The target is a putative pterin-4-alpha-carbinolamine dehydratase from Actinomycetes. Its binding site spans one face of a helix, the edge of a neighboring strand and the loops around them.

Target sequence: MPELLSDAQIDEAMADLKDWRREGNTLRRTVEAYDFPTAIRILDAVAVETEKLGHHPDVDLRYKTLHFSLTTHSVGGLTVLDTELAHRIETAAGSYVRAHE

The starting design is a minibinder of 86 residues: GPPPRIIRVEFLDDNLTDEEVADRLRAALRKARAEGYDVVEIIFRSFKYFKVLRDVFLELEPLLPPDDDDEDGPNYPRVRIKFANN

Folding the sequences together gives this model.
């Protein structure tokens, strides 16, 4: 079971996750896709990464906008699984956002 | 204000066929729109059925609301995806 990250460790991890914000024990990211099919493709890519990692986000889909929320429920806070998942979400979403810009 | 009205659909049994999963997803999304639910919450045990979810979303896109929480628009559901073993 992964250990809770300290506030200092979280701050260090967030320096490389500039579009993410910390809200208590949760990391949040909002991604607005170009259109609805692109939002669905982002979800599909994220799903592949979450299966590889064995760790999943909560996702709120509002048409073409995705709200990701990351926490490790088993320990009640943020762990390396959350920061790693955030990086994987950025890689997955970035390929689709760049393709449509 | 009142709490959101939520339809919850759980896919915790990995023995369902893709068509059974698709039928349940379609029914939940159509019911949520017809009866004015705020949220359709979909709970997976694994990503086994995620391709089915993707296909249903693309099929039903005309039924999903624009990304606009404005109270002036139609009462369309939002979709929330969660996993039982996170």
């Amino acid at each position: 079971m992964p250990e809770l990250l300290s506030d200092a460790q979280i701050d260090e991890a967030m320096a490389d996750l500039k579009d993410w914000r910390r809200e208590g024990n949760t990391l949040r990211r909002t991604v607005e896709a170009y259109d609805f099919p692109t939002a669905i493709r982002i979800l599909d890519a994220v799903a592949v990464e979450t299966e590889k990692l064995g760790h999943h986000p909560d996702v709120d889909l509002r048409y073409k906008t995705l709200h990701f929320s990351l926490t490790t429920h088993s320990v009640g806070g943020l762990t390396v699984l959350d920061t790693e998942l955030a990086h994987r979400i950025e890689t997955a979403a970035g390929s689709y956002v760049r393709a449509h810009e | 204000g009142p709490p959101p009205r939520i339809i919850r659909v759980e896919f915790l049994d990995d023995n369902l066929t893709d068509e059974e999963v698709a039928d349940r997803l379609r029914a939940a999304l159509r019911k949520a729109r017809a009866e004015g639910y705020d949220v359709v919450e979909i709970i997976f045990r694994s990503f086994k059925y995620f391709k089915v979810l993707r296909d249903v979303f693309l099929e039903l896109e005309p039924l999903l609301p624009p990304d606009d929480d404005d109270e002036d628009g139609p009462n369309y559901p939002r979709v929330r995806i969660k996993f039982a073993n996170n």

Everything said here about binding, structures and outcomes alike, is computed and has not been measured. At the start, the binder's second helix lies against the target helix around F36, I40 and D44, while its third strand pairs with the backbone of target V59 and L61. Each mutant is made from the running best, initially this design, and compared with it.

What does L58Y do in the binder's second helix?

Result: Predicted affinity is about the same, and the starting design remains the running best. Tyrosine rests on target P37 and I40 just as leucine does, so the larger ring seems to fit without adding anything useful.

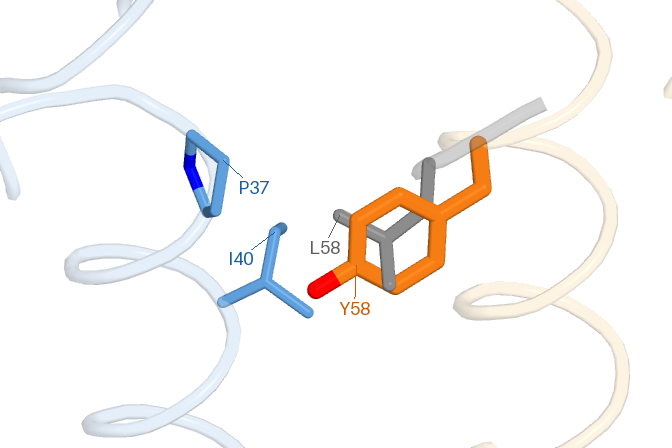
L58Y is shown with the old side chain in gray, the new one in orange, and target P37 and I40 in blue. Dashes in these pictures mark polar contacts in a single prediction; the text goes by what most predictions agree on, which may be fewer bonds.

How does R54L, one turn earlier in that helix, fare?

Result: Predicted affinity increases, and this mutant becomes the running best. Arginine lies against target I40 and forms a salt bridge with target D44. Leucine touches both and also reaches target L43, while binder K51 takes over the salt bridge. The benefit may come from fitting a smaller side chain into this partly nonpolar patch while the charge pairing survives nearby.

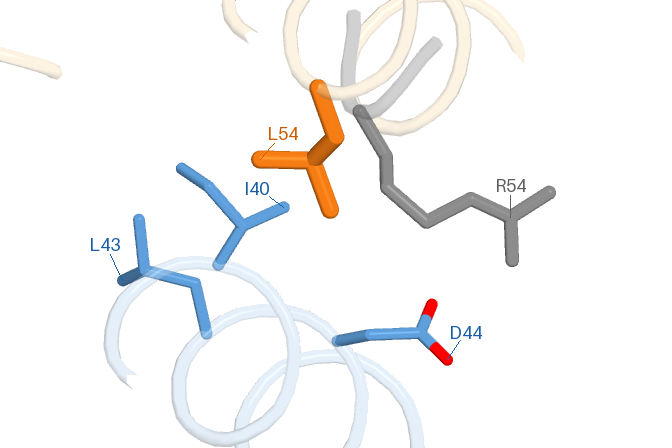
R54L is shown with target I40, L43 and D44.

What happens with F47L/F57L, in a binder loop and the second helix?

Result: The double mutant outperforms the running best in silico, and both replacements are carried forward. Binder L47 retains target A47 and E51 but gives up T50 and H56, while binder L57 retains target F36 and I40 but gives up L61. Elsewhere, binder E61 gains a hydrogen bond to target Y63, and binder D67 comes near the like-charged target E32. Smaller side chains may let the binder settle more comfortably, but neither replacement can be credited alone.

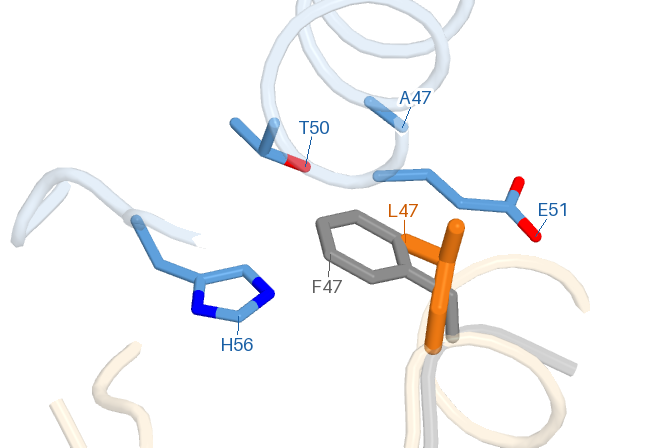
F47L is shown with target A47, T50, E51 and H56.

What follows from E61G/D67P, in the second helix and the loop after it?

Result: There is no clear predicted change, and the pair is set aside. Glycine loses the hydrogen bond to target Y63, and binder L57 and L64 lose contact with target F36. Proline removes the charge near target E32 and lies against target R62 and Y63 instead of Y63 and K64. Favorable and unfavorable effects may cancel.

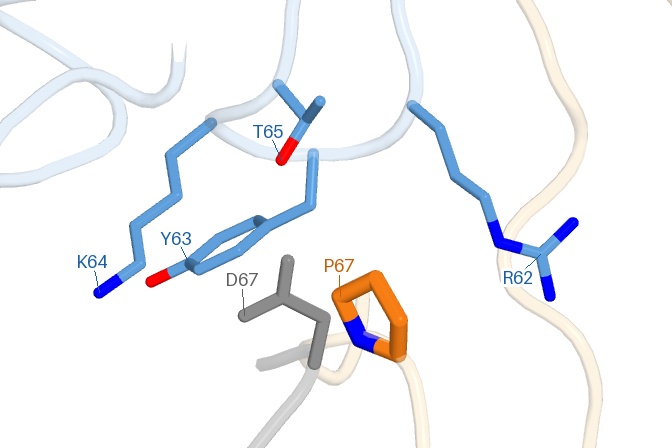
D67P is shown with target R62, Y63, K64 and T65.

How does the design respond to V39I in its second strand?

Result: It performs about as well in silico, so valine stays. Neither side chain makes lasting contact with the target. A salt bridge between binder R80 and target D60 disappears at no evident cost.

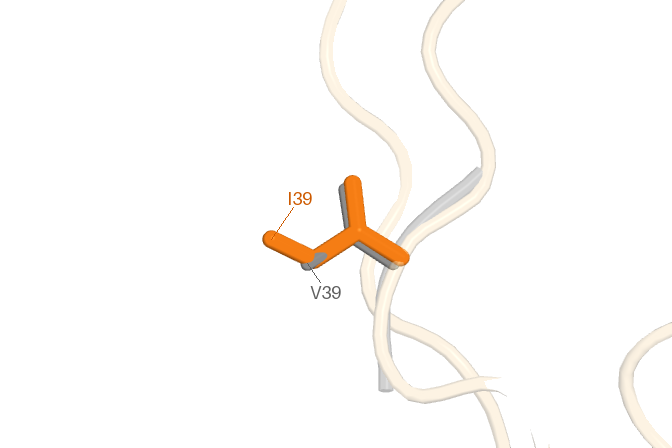
V39I is shown with no target residue close enough to draw.

What does P65S do in the loop after the second helix?

Result: It brings a predicted gain and joins the running best. Proline only grazes target Y63, whereas serine sits against it, and binder N86 gains a backbone hydrogen bond with target H73. Binder D67 moves away from target E32, although the contacts of binder L57 with target F36 and binder E61's hydrogen bond to target Y63 are lost. Releasing proline's backbone constraint plausibly lets the loop adjust to the target.

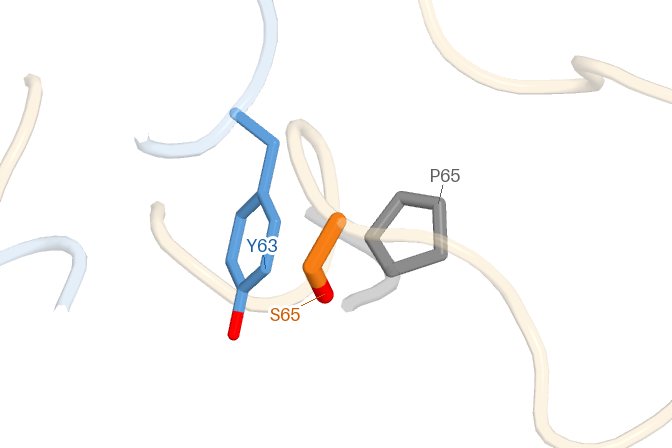
P65S is shown with target Y63.

What is the effect of I42V in the second strand?

Result: Predicted affinity holds steady, and the replacement is not kept. Neither residue touches the target consistently. Elsewhere, binder Y76 trades contact with target Y63 for a backbone hydrogen bond to target R62, with no apparent net benefit.

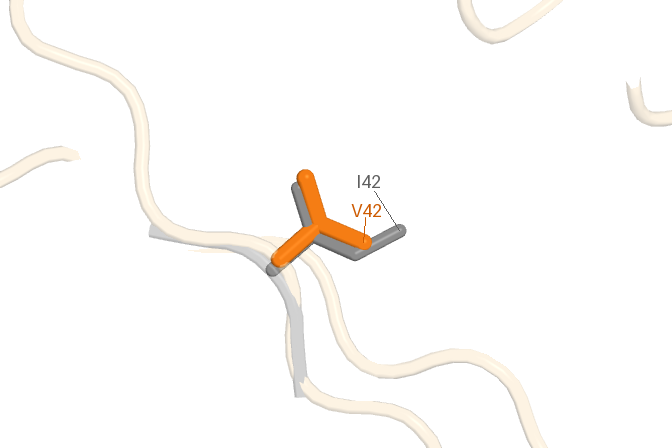
I42V is shown with no target residue close enough to draw.

How does F50H in the second helix compare?

Result: The mutant is level with the running best in silico, and phenylalanine stays. Histidine keeps the contact with target A47, loses target L43 and forms a hydrogen bond to target D44. The polar interaction may roughly repay the lost nonpolar one.

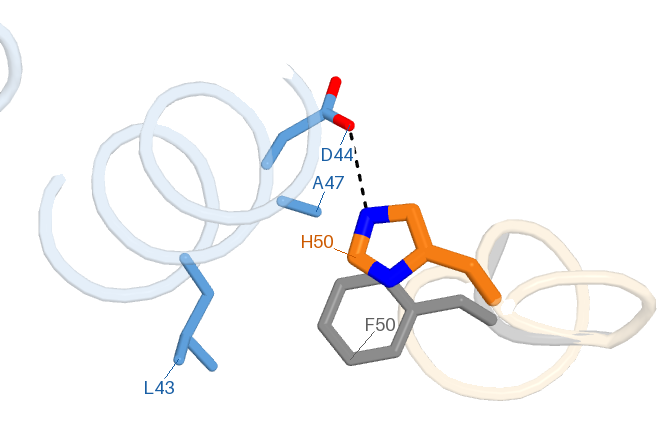
F50H is shown with target L43, D44 and A47.

What happens with Y76F, in the loop before the third strand?

Result: Neither a gain nor a loss is predicted, so tyrosine is retained. Both rings lie against target R62 and Y63, suggesting that the binder tyrosine's hydroxyl contributes little.

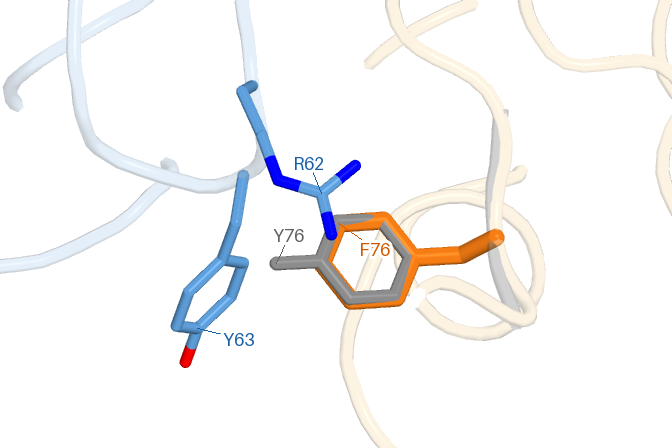
Y76F is shown with target R62 and Y63.

What does F83V do in the third strand?

Result: Predicted affinity hardly moves, and the running best stands. Valine still touches target H56, so this contact does not appear to require an aromatic ring.

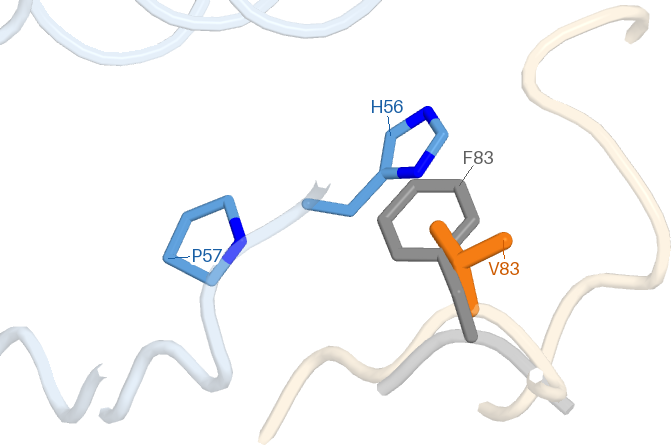
F83V is shown with target H56 and P57.

How does L64F fare at the end of the second helix?

Result: Predicted affinity decreases, and leucine stays. Phenylalanine keeps leucine's contact with target F36 and adds target Y63, while binder L57 regains target F36. These added contacts do not explain the loss, though the rigid ring may be awkward to accommodate.

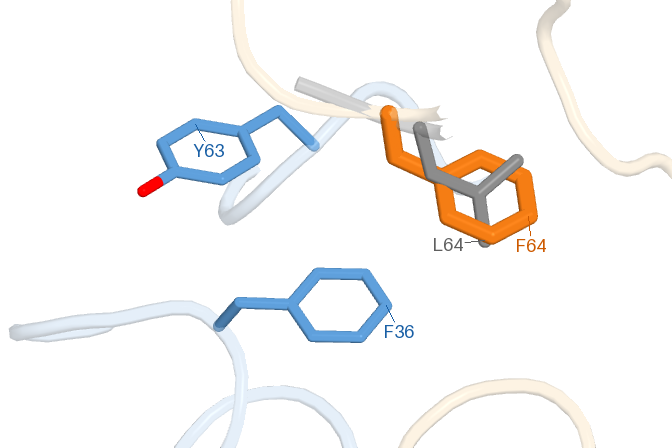
L64F is shown with target F36 and Y63.

What follows from L47E/L54Q, in the loop before the second helix and the helix itself?

Result: The pair roughly matches the running best in silico and is not carried forward. Glutamate loses target A47 but stays against target E51 and H56, forming a hydrogen bond to the latter. Glutamine keeps target I40 and D44, but both it and binder F50 lose target L43. The new hydrogen bond may offset the reduced nonpolar contact.

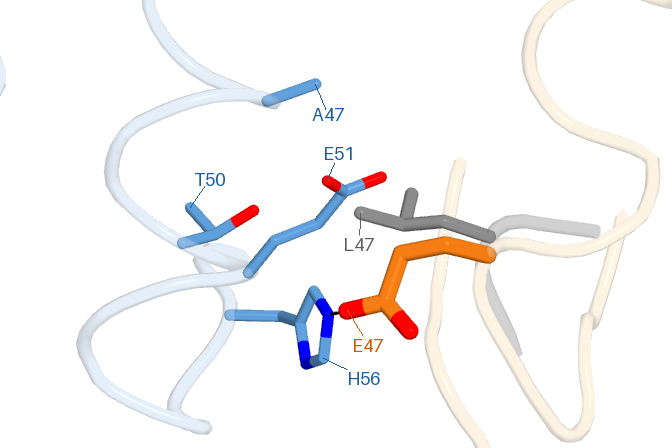
L47E is shown with target A47, T50, E51 and H56.

What is the effect of F50W/V79H, in the second helix and third strand?

Result: This mutant underperforms in silico and is dropped. Tryptophan keeps target L43 and A47 and adds a hydrogen bond to target D44. Histidine preserves the backbone pairing with target L61 and adds a hydrogen bond to that backbone, while binder Y76 loses target Y63. Extra bulk or a polar group in the paired strand could be costly, but the two effects cannot be separated.

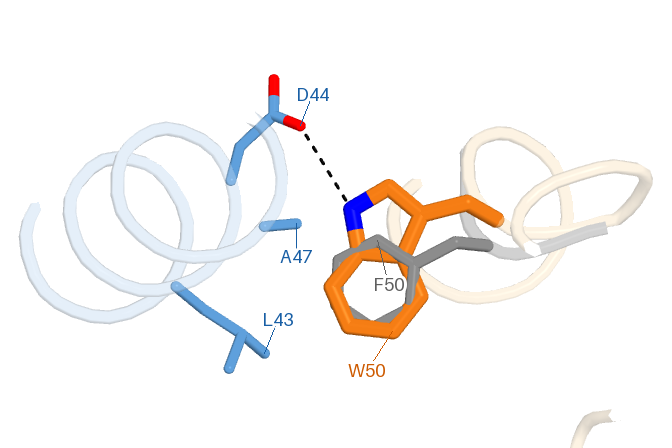
F50W is shown with target L43, D44 and A47.

How does the design respond to P77L, just before the third strand?

Result: Predicted affinity is essentially unchanged, so proline remains. It has no lasting target contact, and leucine only brushes target L61. Binder E61 regains its hydrogen bond to target Y63 as binder R80 loses its salt bridge to target D60, possibly an even trade.

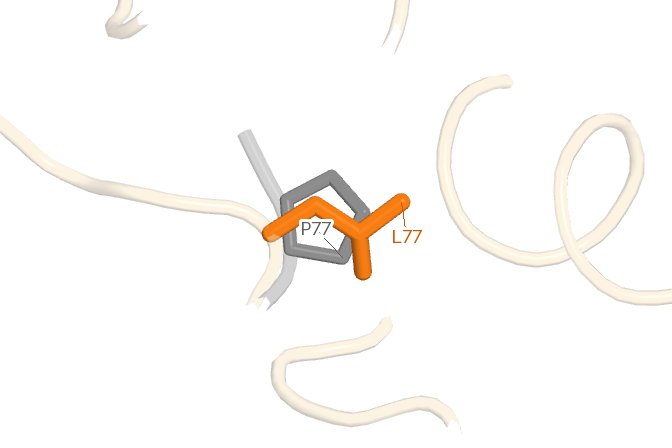
P77L is shown with no target residue close enough to draw.

What happens with K51R/Y76W, in the second helix and the long loop that follows?

Result: The predictions show little difference, and neither replacement is kept. Arginine preserves lysine's salt bridge to target D44. Tryptophan stays against target R62 and gains a backbone hydrogen bond to it, but loses target Y63. Both seem to do much the same job as the residues they replace.

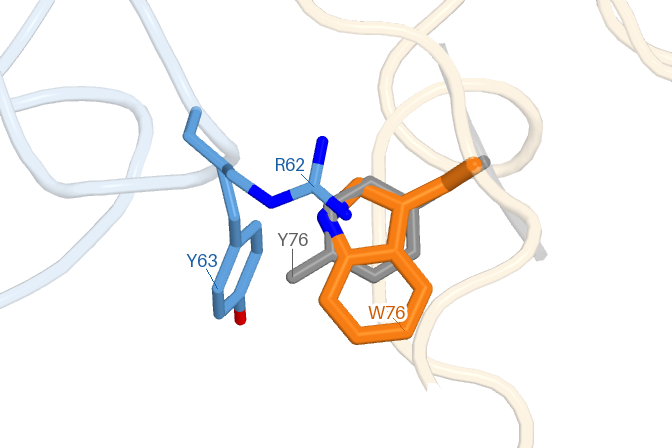
Y76W is shown with target R62 and Y63.

What does I7L do in the first strand?

Result: Predicted affinity stays where it is, and so does the running best. Neither of these similar nonpolar residues has a steady target contact, which probably explains the indifference.

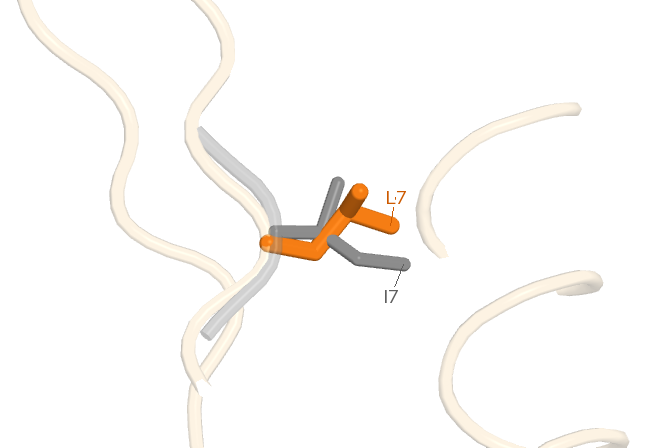
I7L is shown with no target residue close enough to draw.

How does L54K/R78D, in the second helix and third strand, compare?

Result: It comes out about even in silico and is not adopted. Lysine keeps target I40, loses target L43 and takes the salt bridge with target D44 from binder K51. Aspartate replaces arginine's salt bridge to target D60 with one to target R62, relieving a close approach of positive charges. Binder I81 gains contact with target L43, but binder N86 loses its backbone bond to target H73. Exchanging partners in this way may leave little net advantage.

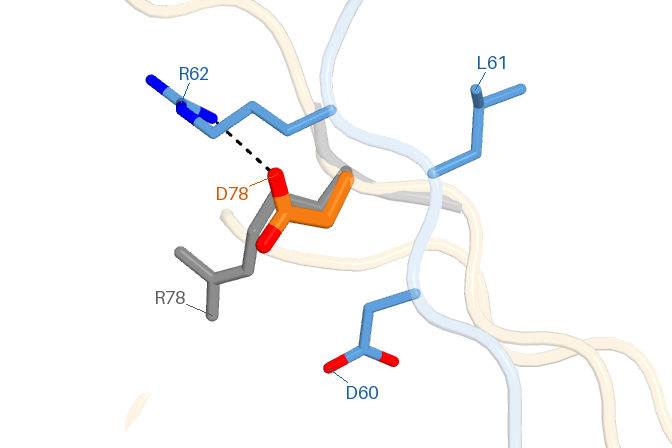
R78D is shown with target D60, L61 and R62.

The best design overall carries F47L/R54L/F57L/P65S and far outperforms the start in silico, with a confidently predicted interface.

Final sequence: GPPPRIIRVEFLDDNLTDEEVADRLRAALRKARAEGYDVVEIIFRSLKYFKVLLDVLLELEPLLSPDDDDEDGPNYPRVRIKFANN

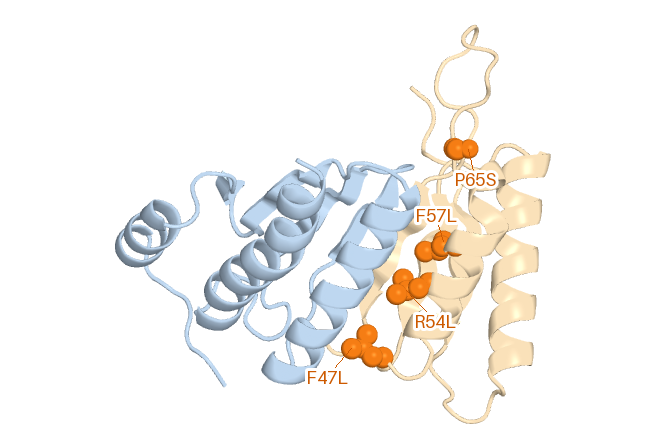
The final complex is shown with the target in pale blue, the binder in pale orange and the side chains that differ from the start as orange spheres.

What does this target want from a binder?

The predictions favor a mostly nonpolar face of moderately sized side chains along the target helix. Binder F50, L54, L57, L58 and L64 together cover target F36, P37, I40, L43 and A47, with a positive residue at binder position 51 pairing with target D44. Leucine is favored over arginine at binder position 54, although glutamine and lysine are tolerated in double mutants. Leucines at binder positions 47 and 57 are jointly favored over phenylalanines.

Beside this face, binder V79 and I81 pair through their backbones with target L61 and V59, and binder R78 and R80 form salt bridges with target D60. Binder N86 supplies hydrogen bonds to target H55, H56 and H73. Near target R62 and Y63, the predictions favor serine over proline at binder position 65 and accept any of the aromatic rings tried at position 76.

They disfavor phenylalanine at binder position 64 and the F50W/V79H combination, even though both add contacts. Conservative replacements away from the interface, and trades of one polar interaction for another, leave predicted affinity about the same.